The surface this nanobody covers on its target, an acyl carrier protein from an unclassified Streptomyces, brings together several helices, a short loop and the N-terminal tail. Every structure and binding outcome here is computed, and none is measured.

Target sequence: MPRLDSSRPASPAPPVPPLSRVREDLAGHVRRALGRTLGVPPGGLTDGRAGLRQLGVGSMAALELQRRLEAELGVPVSLHVVLTAAVVDDLIDHVTARYEQAAA

Starting nanobody: DVQLVESGGGLVQPGGSLRLSCAASGRDVRLQVMGWFRQAPGKAREFVVAIDHDGRTEDAVSLEGRFTISRDNAKNTVYLQINSLRPEDTAVYYCASGGPNRRLSLADPGKYKYWGQGTLVTVSS

Modelled complex:
């Protein structure tokens, strides 16, 4: 049966990936964005329990990080969460929830 | 900052094949919608093919399956394979990136926030 729009699926979609794989991909992205904001390599940011303030994320870095993540991931990122997250894992969890909400 | 850079365009003969590349920075191609559009001289930009974040692809029915998108996640690059080239395929080809939001069709250019500068494909005997 022909489709009504100007496009059609070229291939069937694979099964939706497990949540933990999406989180792993987003965690890597967040660490790279954080490293660029702070001027450090992302390899030094692998401890998800490290405090954002201890890593040097003040108000200006938080704003830059929030804007960068929104542009790069295509989902909204709460500045409040970036400012108040105690550890990097909290930021990763926030970004993951926002991505999954948008992708659902 | 987000940047998309197309390459691989050039002069090809009818019936030939060509692979275009789109190197992305700032966006992870496995987490985003990536699409290819084209614009022939004097015509509106038209949808060619796209791949969404979960791997589904869509192509323009009018192109008869001659255009295939793929990704190389390690290189953060998407490709457009063009087969059985025809003179009417002559156009500037644009790579585009949109978010994972499903409200808009993959064929809708409004889905895509970032666009490359384009690469020219000329099909001539």
């Amino acid at each position: 049966m022909p489709r009504l729009d100007s496009s059609r699926p070229a291939s069937p979609a694979p099964p939706v990936p497990p949540l933990s794989r999406v989180r792993e991909d987003l965690a890597g992205h967040v660490r790279r964005a954080l490293g660029r904001t702070l001027g450090v390599p992302p390899g030094g940011l692998t401890d998800g329990r490290a405090g954002l303030r201890q890593l040097g994320v003040g108000s200006m870095a938080a704003l830059e990080l929030q804007r960068r993540l929104e542009a790069e991931l295509g989902v909204p990122v709460s500045l409040h969460v970036v400012l108040t997250a105690a550890v990097v894992d909290d930021l990763i969890d926030h970004v993951t929830a926002r991505y999954e909400q948008a992708a659902a | 900052d987000v940047q998309l850079v197309e390459s691989g365009g050039g002069l090809v003969q009818p019936g030939g094949s060509l692979r275009l590349s789109c190197a992305a920075s700032g966006r992870d191609v496995r987490l985003q919608v990536m699409g290819w559009f084209r614009q022939a001289p004097g015509k509106a930009r038209e949808f060619v093919v796209a791949i969404d974040h979960d791997g589904r692809t869509e192509d323009a029915v009018s192109l008869e399956g001659r255009f295939t998108i793929s990704r190389d996640n390690a290189k953060n690059t998407v490709y457009l394979q063009i087969n059985s080239l025809r003179p009417e395929d002559t156009a500037v080809y644009y790579c585009a990136s949109g978010g994972p939001n499903r409200r808009l069709s993959l064929a809708d250019p409004g889905k895509y926030k970032y666009w490359g500068q384009g690469t020219l494909v000329t099909v001539s005997s």

Numbering runs sequentially along each chain, without an antibody scheme. At the start, the binder's CDR1 reaches target D25, A71 to L73, and Y99. CDR2 and nearby framework residues follow the tail, while P100 in CDR3 rests against target V75, Y99 and A103. This design is the first lead.

## Trial 1: D28A/Y114I

The D28A/Y114I variant is predicted to bind worse than the current lead. Binder D28 has no stable contact beforehand, and Y114 only grazes target A71. The variant cannot be placed confidently, so the contacts do not explain the decline. Neither swap is kept.

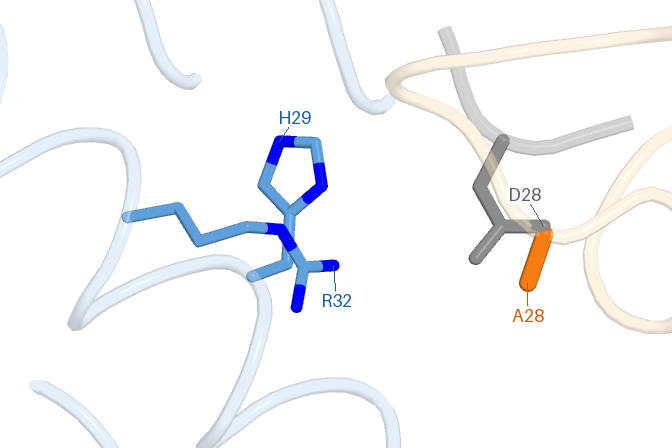
D28A near target H29 and R32, with the old side chain gray, the new one orange and target residues blue. Here and below, any dashes link polar atoms that lie close in one sampled model; the text counts only contacts that most of the models share.

## Trial 2: R27L

Judged against the current lead, R27L has a firmer predicted hold. The arginine hydrogen-bonds to the backbone of target A71 and packs against E72, whereas leucine just brushes H29 and E72. The benefit may be indirect: binder D28 gains a salt bridge to target R32, and binder Q32 a hydrogen bond to the E72 backbone, although binder R30 now sits near the like-charged R32. R27L is carried forward.

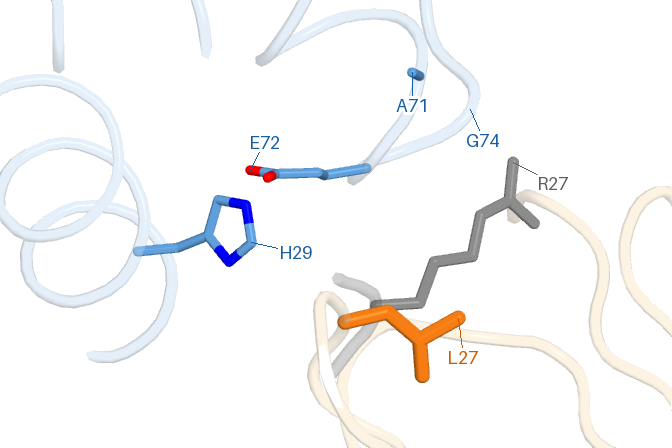
R27L with target H29, A71, E72 and G74.

## Trial 3: G99F/S105Y

G99F/S105Y ranks far below the current lead for predicted binding. Binder G99 lies lightly against target L73 and G74, and binder S105 against target S7. No reliable pose emerges with the aromatic rings, which may be too large for these spaces. Both swaps are dropped.

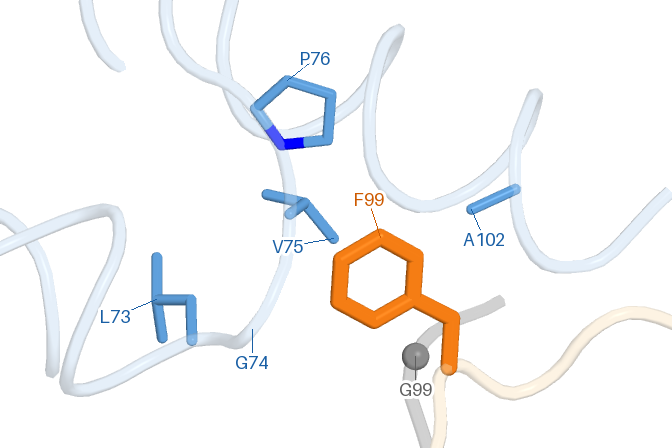
G99F with target L73, G74, V75, P76 and A102.

## Trial 4: D54N

With D54N in place, the binder is expected to bind about as well as before. The aspartate skims target P14, and the asparagine skims P14 and P17. With no charged partner in contact, losing the charge seems to matter little. The current lead stays.

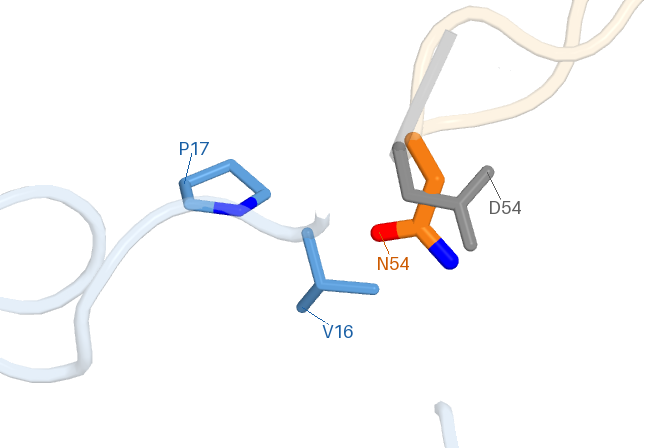
D54N with target V16 and P17.

## Trial 5: G26L/T57N

For G26L/T57N, the predicted change in binding is an increase. Binder G26 hardly meets target H29 and E72, but leucine packs against R36 and E72, whose side chains offer nonpolar stems beneath their charged tips. Binder T57 hydrogen-bonds to target A10 and S11, while asparagine only grazes the tail. The close approach of binder R30 to target R32 also disappears. The new packing may outweigh the lost bonds, though neither swap is tested alone. Both are kept.

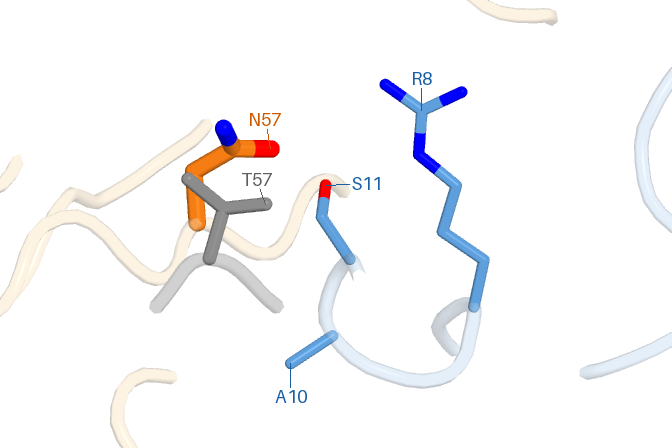
T57N with target R8, A10 and S11.

## Trial 6: Q32H/Y114F

The Q32H/Y114F variant is predicted to bind far worse. Binder Q32 hydrogen-bonds to the backbones of target E72 and L73; histidine keeps the first bond but only packs against L73. Binder Y114 by now hydrogen-bonds to the A71 backbone, and phenylalanine, lacking the hydroxyl, retains just the packing.

Other contacts go too: binder L26 with target E72, binder D28 with target R32, and binder R56 with target A13. The backbone at this helix end appears to want polar partners. Neither swap stays.

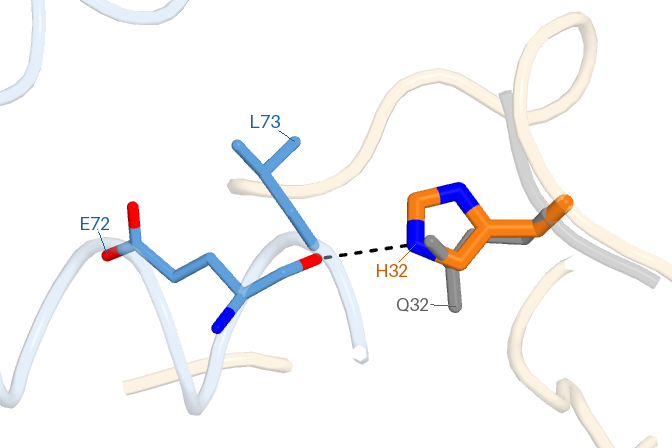
Q32H with target E72 and L73.

## Trial 7: D28L/R30K

Set against the current lead, D28L/R30K has a firmer modelled grip. Binder L28 gives up the aspartate's salt bridge to target R32 for glancing contact with D25, H29 and R32. Binder K30 preserves the arginine's packing and salt bridge with target D25.

Binder Q32 loses its bond to the E72 backbone, and binder D59 and V61 lose polar links to the tail. These contacts do not account for the gain, but they suggest that the bridge to R32 is dispensable. Both swaps are carried forward.

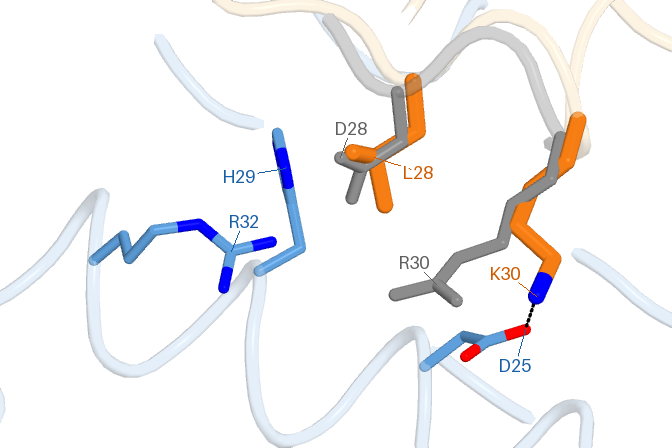
R30K and D28L with target D25, H29 and R32.

## Trial 8: L28Y

L28Y ranks far lower than the current lead in predicted binding. Binder L28 lightly touches target D25, H29 and R32, while tyrosine packs against D25. The added packing does not explain the drop; perhaps a large, rigid ring fits poorly along this helix. Leucine stays.

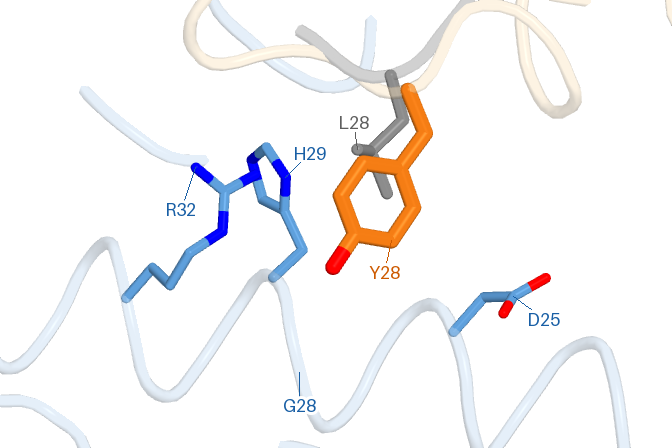
L28Y with target D25, G28, H29 and R32.

## Trial 9: L26Q/G99R

With L26Q/G99R, the binder is expected to bind far more weakly. Binder Q26 trades leucine's packing on target R36 for a hydrogen bond and still rests on E72. Binder R99 presses against target G74, which glycine only grazes. The pose shifts, and binder F47 and V61 regain contact with the tail. Bulk at position 99 may displace the binder, though either swap could contribute. Both are discarded.

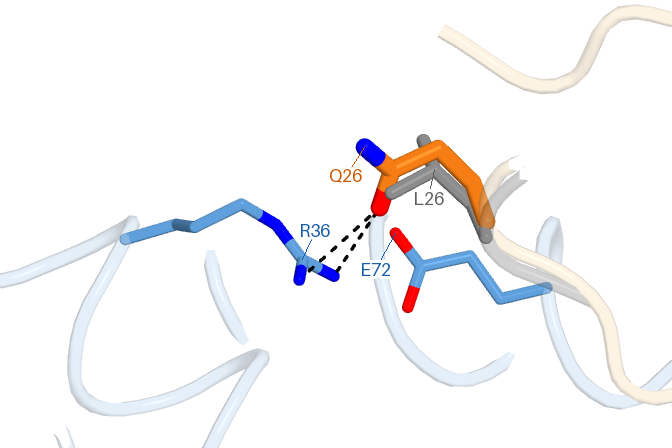
L26Q with target R36 and E72, the old binder overlaid on the new pose.

## Trial 10: L27Y/P100M

For L27Y/P100M, the prediction is a large decrease in binding. Binder L27 has only slight contact with target E72, but P100 nestles against target V75, Y99 and A103. The variant has no trustworthy pose. Losing proline's compact, rigid ring is a plausible cause, with the tyrosine's share unknown. The current lead is unchanged.

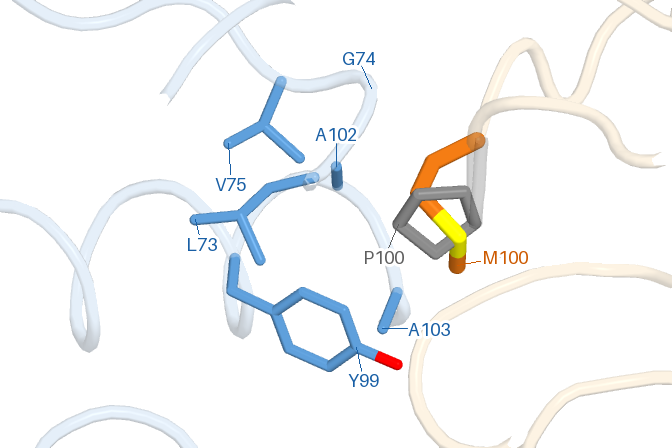
P100M with target L73, G74, V75, Y99, A102 and A103, the variant overlaid on the earlier pose.

## Trial 11: L27E/N101F

The L27E/N101F variant is predicted to bind much worse. Where binder L27 brushes target E72, glutamate packs against target R32 and forms a salt bridge. Binder position 101 scarcely meets target A102 with either side chain.

The pose moves: binder L28 and P100 gain packing on target H29 and A102, but binder V2 loses E72, L26 loses R36, and R102 loses its bond to the A103 backbone. The new bridge may draw the binder away from better contacts. Neither swap is kept.

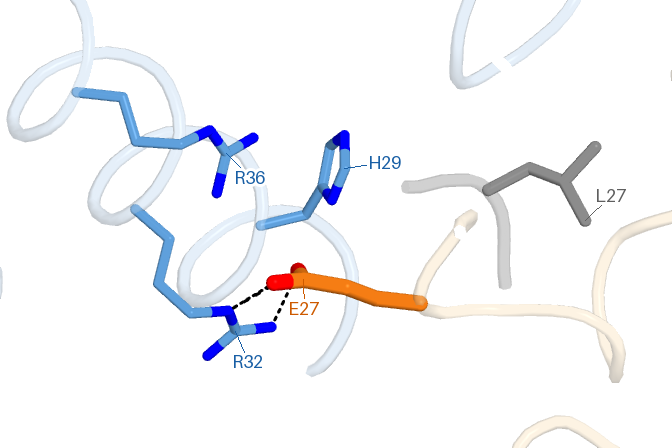
L27E with target H29, R32 and R36, the old binder overlaid on the new pose.

## Trial 12: L26G/R102K

Compared with the current lead, L26G/R102K has a looser predicted hold. Returning binder position 26 to glycine removes the packing on target R36 and E72. Binder R102 hydrogen-bonds to the backbones of target A103 and A104, whereas lysine bonds to A103 and only packs against A104. In the shifted pose, binder L28 packs on target D25, and binder K30 nears the like-charged target R21. The result fits a useful role for leucine 26 without isolating it. Both swaps are dropped.

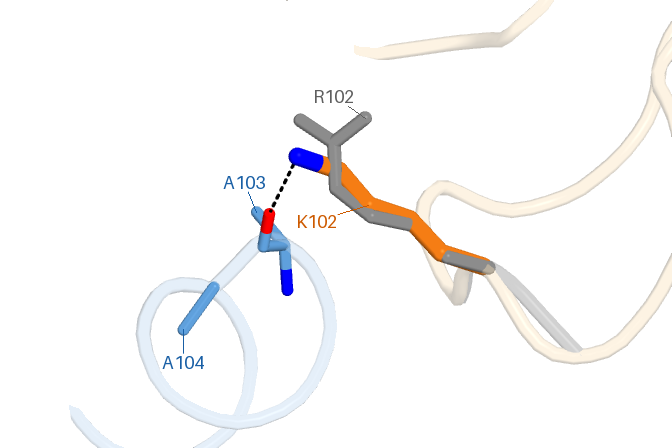
R102K with target A103 and A104, the old binder overlaid on the new pose.

## Trial 13: P100E

P100E falls far below the current lead in predicted binding. Binder P100 sits on the largely nonpolar patch of target V75, Y99 and A103, and with glutamate no confident placement is found. This single swap shows that the position matters, probably because a flexible, charged side chain neither suits the patch nor braces the loop. Proline stays.

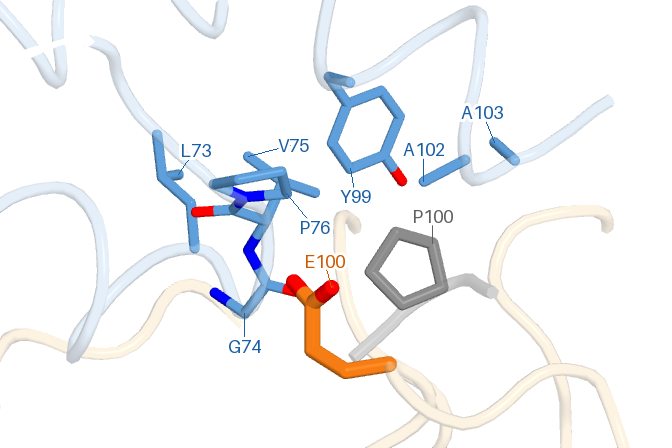
P100E with target L73, G74, V75, P76, Y99, A102 and A103, the variant overlaid on the earlier pose.

## Trial 14: P100L/R102L

With P100L/R102L, binding is expected to be far weaker. Leucine keeps binder position 100 nonpolar but changes its shape, and at binder position 102 it cannot supply arginine's side-chain hydrogen bonds to the target's last residues. The pose is unresolved, leaving both swaps as possible causes. Neither is retained.

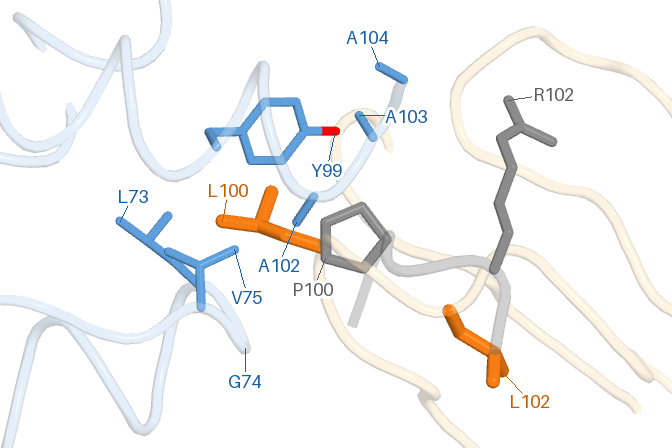
P100L and R102L with target L73, G74, V75, Y99, A102, A103 and A104, the variant overlaid on the earlier pose.

## Trial 15: G99K/P100V

For G99K/P100V, computed binding drops sharply. Binder K99 makes no lasting contact, losing glycine's light touch on target L73 and G74. Binder V100 keeps target Y99 and A103 but exchanges V75 for A102. The pose shifts, and binder L28 packs on target H29. The glycine and proline together may give CDR3 the shape needed to reach V75. Both remain in the current lead.

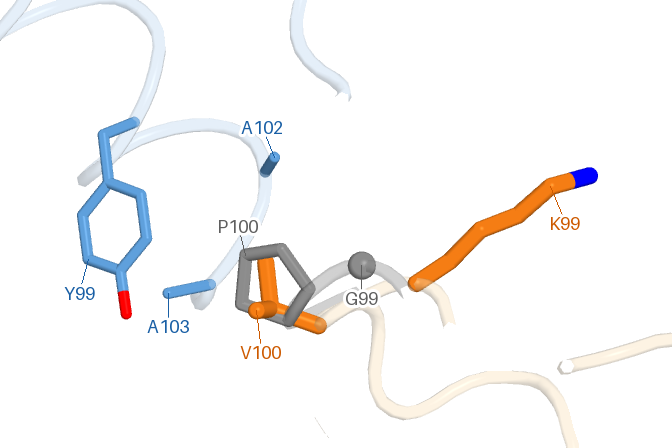
P100V and G99K with target Y99, A102 and A103, the old binder overlaid on the new pose.

## Trial 16: L26K/Q32V

The L26K/Q32V variant is predicted to bind worse. Binder K26 still packs against target R36 and E72, but brings a positive charge close to R36. Binder V32 lacks glutamine's amide and loses the hydrogen bond to the target's L73 backbone. Binder Y114 also loses its bond to target A71. Repulsion and lost hydrogen bonds could both contribute, and neither swap is kept.

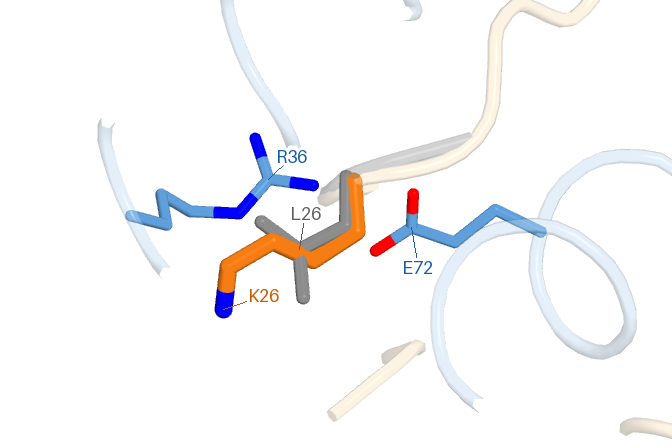
L26K with target R36 and E72, the old binder overlaid on the new pose.

## Trial 17: K30Y/R102V

Judged against the current lead, K30Y/R102V has a far looser predicted hold. Tyrosine removes the charge that pairs binder K30 with target D25, and valine removes the group through which binder R102 can bond to the target's A103 and A104 backbone. No dependable pose results, and the two effects cannot be separated. Both swaps are discarded.

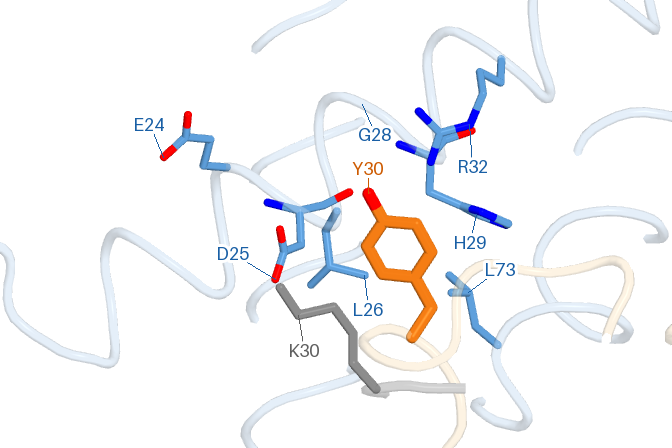
K30Y with target E24, D25, L26, G28, H29, R32 and L73, the variant overlaid on the earlier pose.

## What this target wants from a binder

The best design overall comes from trial 7 and carries G26L/R27L/D28L/R30K/T57N. Its predicted binding is far better than the starting design's, and its interface is modelled with moderate confidence.

Final nanobody: DVQLVESGGGLVQPGGSLRLSCAASLLLVKLQVMGWFRQAPGKAREFVVAIDHDGRNEDAVSLEGRFTISRDNAKNTVYLQINSLRPEDTAVYYCASGGPNRRLSLADPGKYKYWGQGTLVTVSS

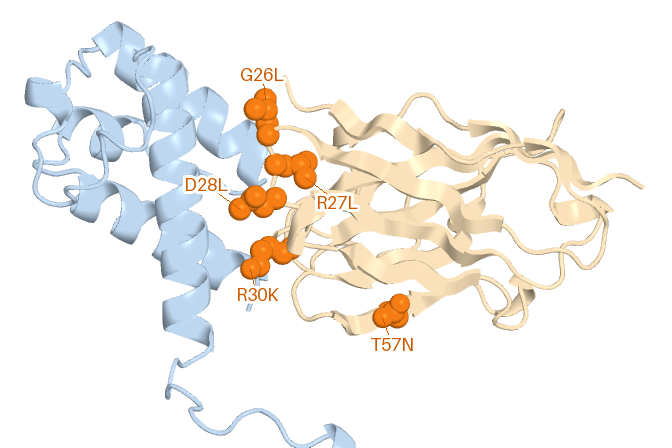
The whole final complex, with the target pale blue, the binder pale orange and side chains that differ from the start as orange spheres.

The predictions favor compact nonpolar packing supported by hydrogen bonds to the target's backbone. On the binder, that means leucine at 26 against target R36 and E72, with V2 also on E72, and proline at 100 against target V75, Y99 and A103, preceded by glycine. Binder L31, never varied, packs on target L26 and Y99. Leucines are favored at binder 27 and 28 despite their light contact.

The favored polar partners are a positive side chain at binder 30 for target D25, binder Q32 for the L73 backbone, Y114 for the A71 backbone, and R102 for the A103 and A104 backbone, joined at A103 by the untested H53. Hydrogen bonds to the target's N-terminal tail appear expendable.

The predictions disfavor replacing binder P100, enlarging G99, putting tyrosine at 28, placing positive charge beside target R36, or removing the groups that bond to the target's backbone. Most of these lessons come from paired swaps, so they are less certain than those from R27L, L28Y and P100E.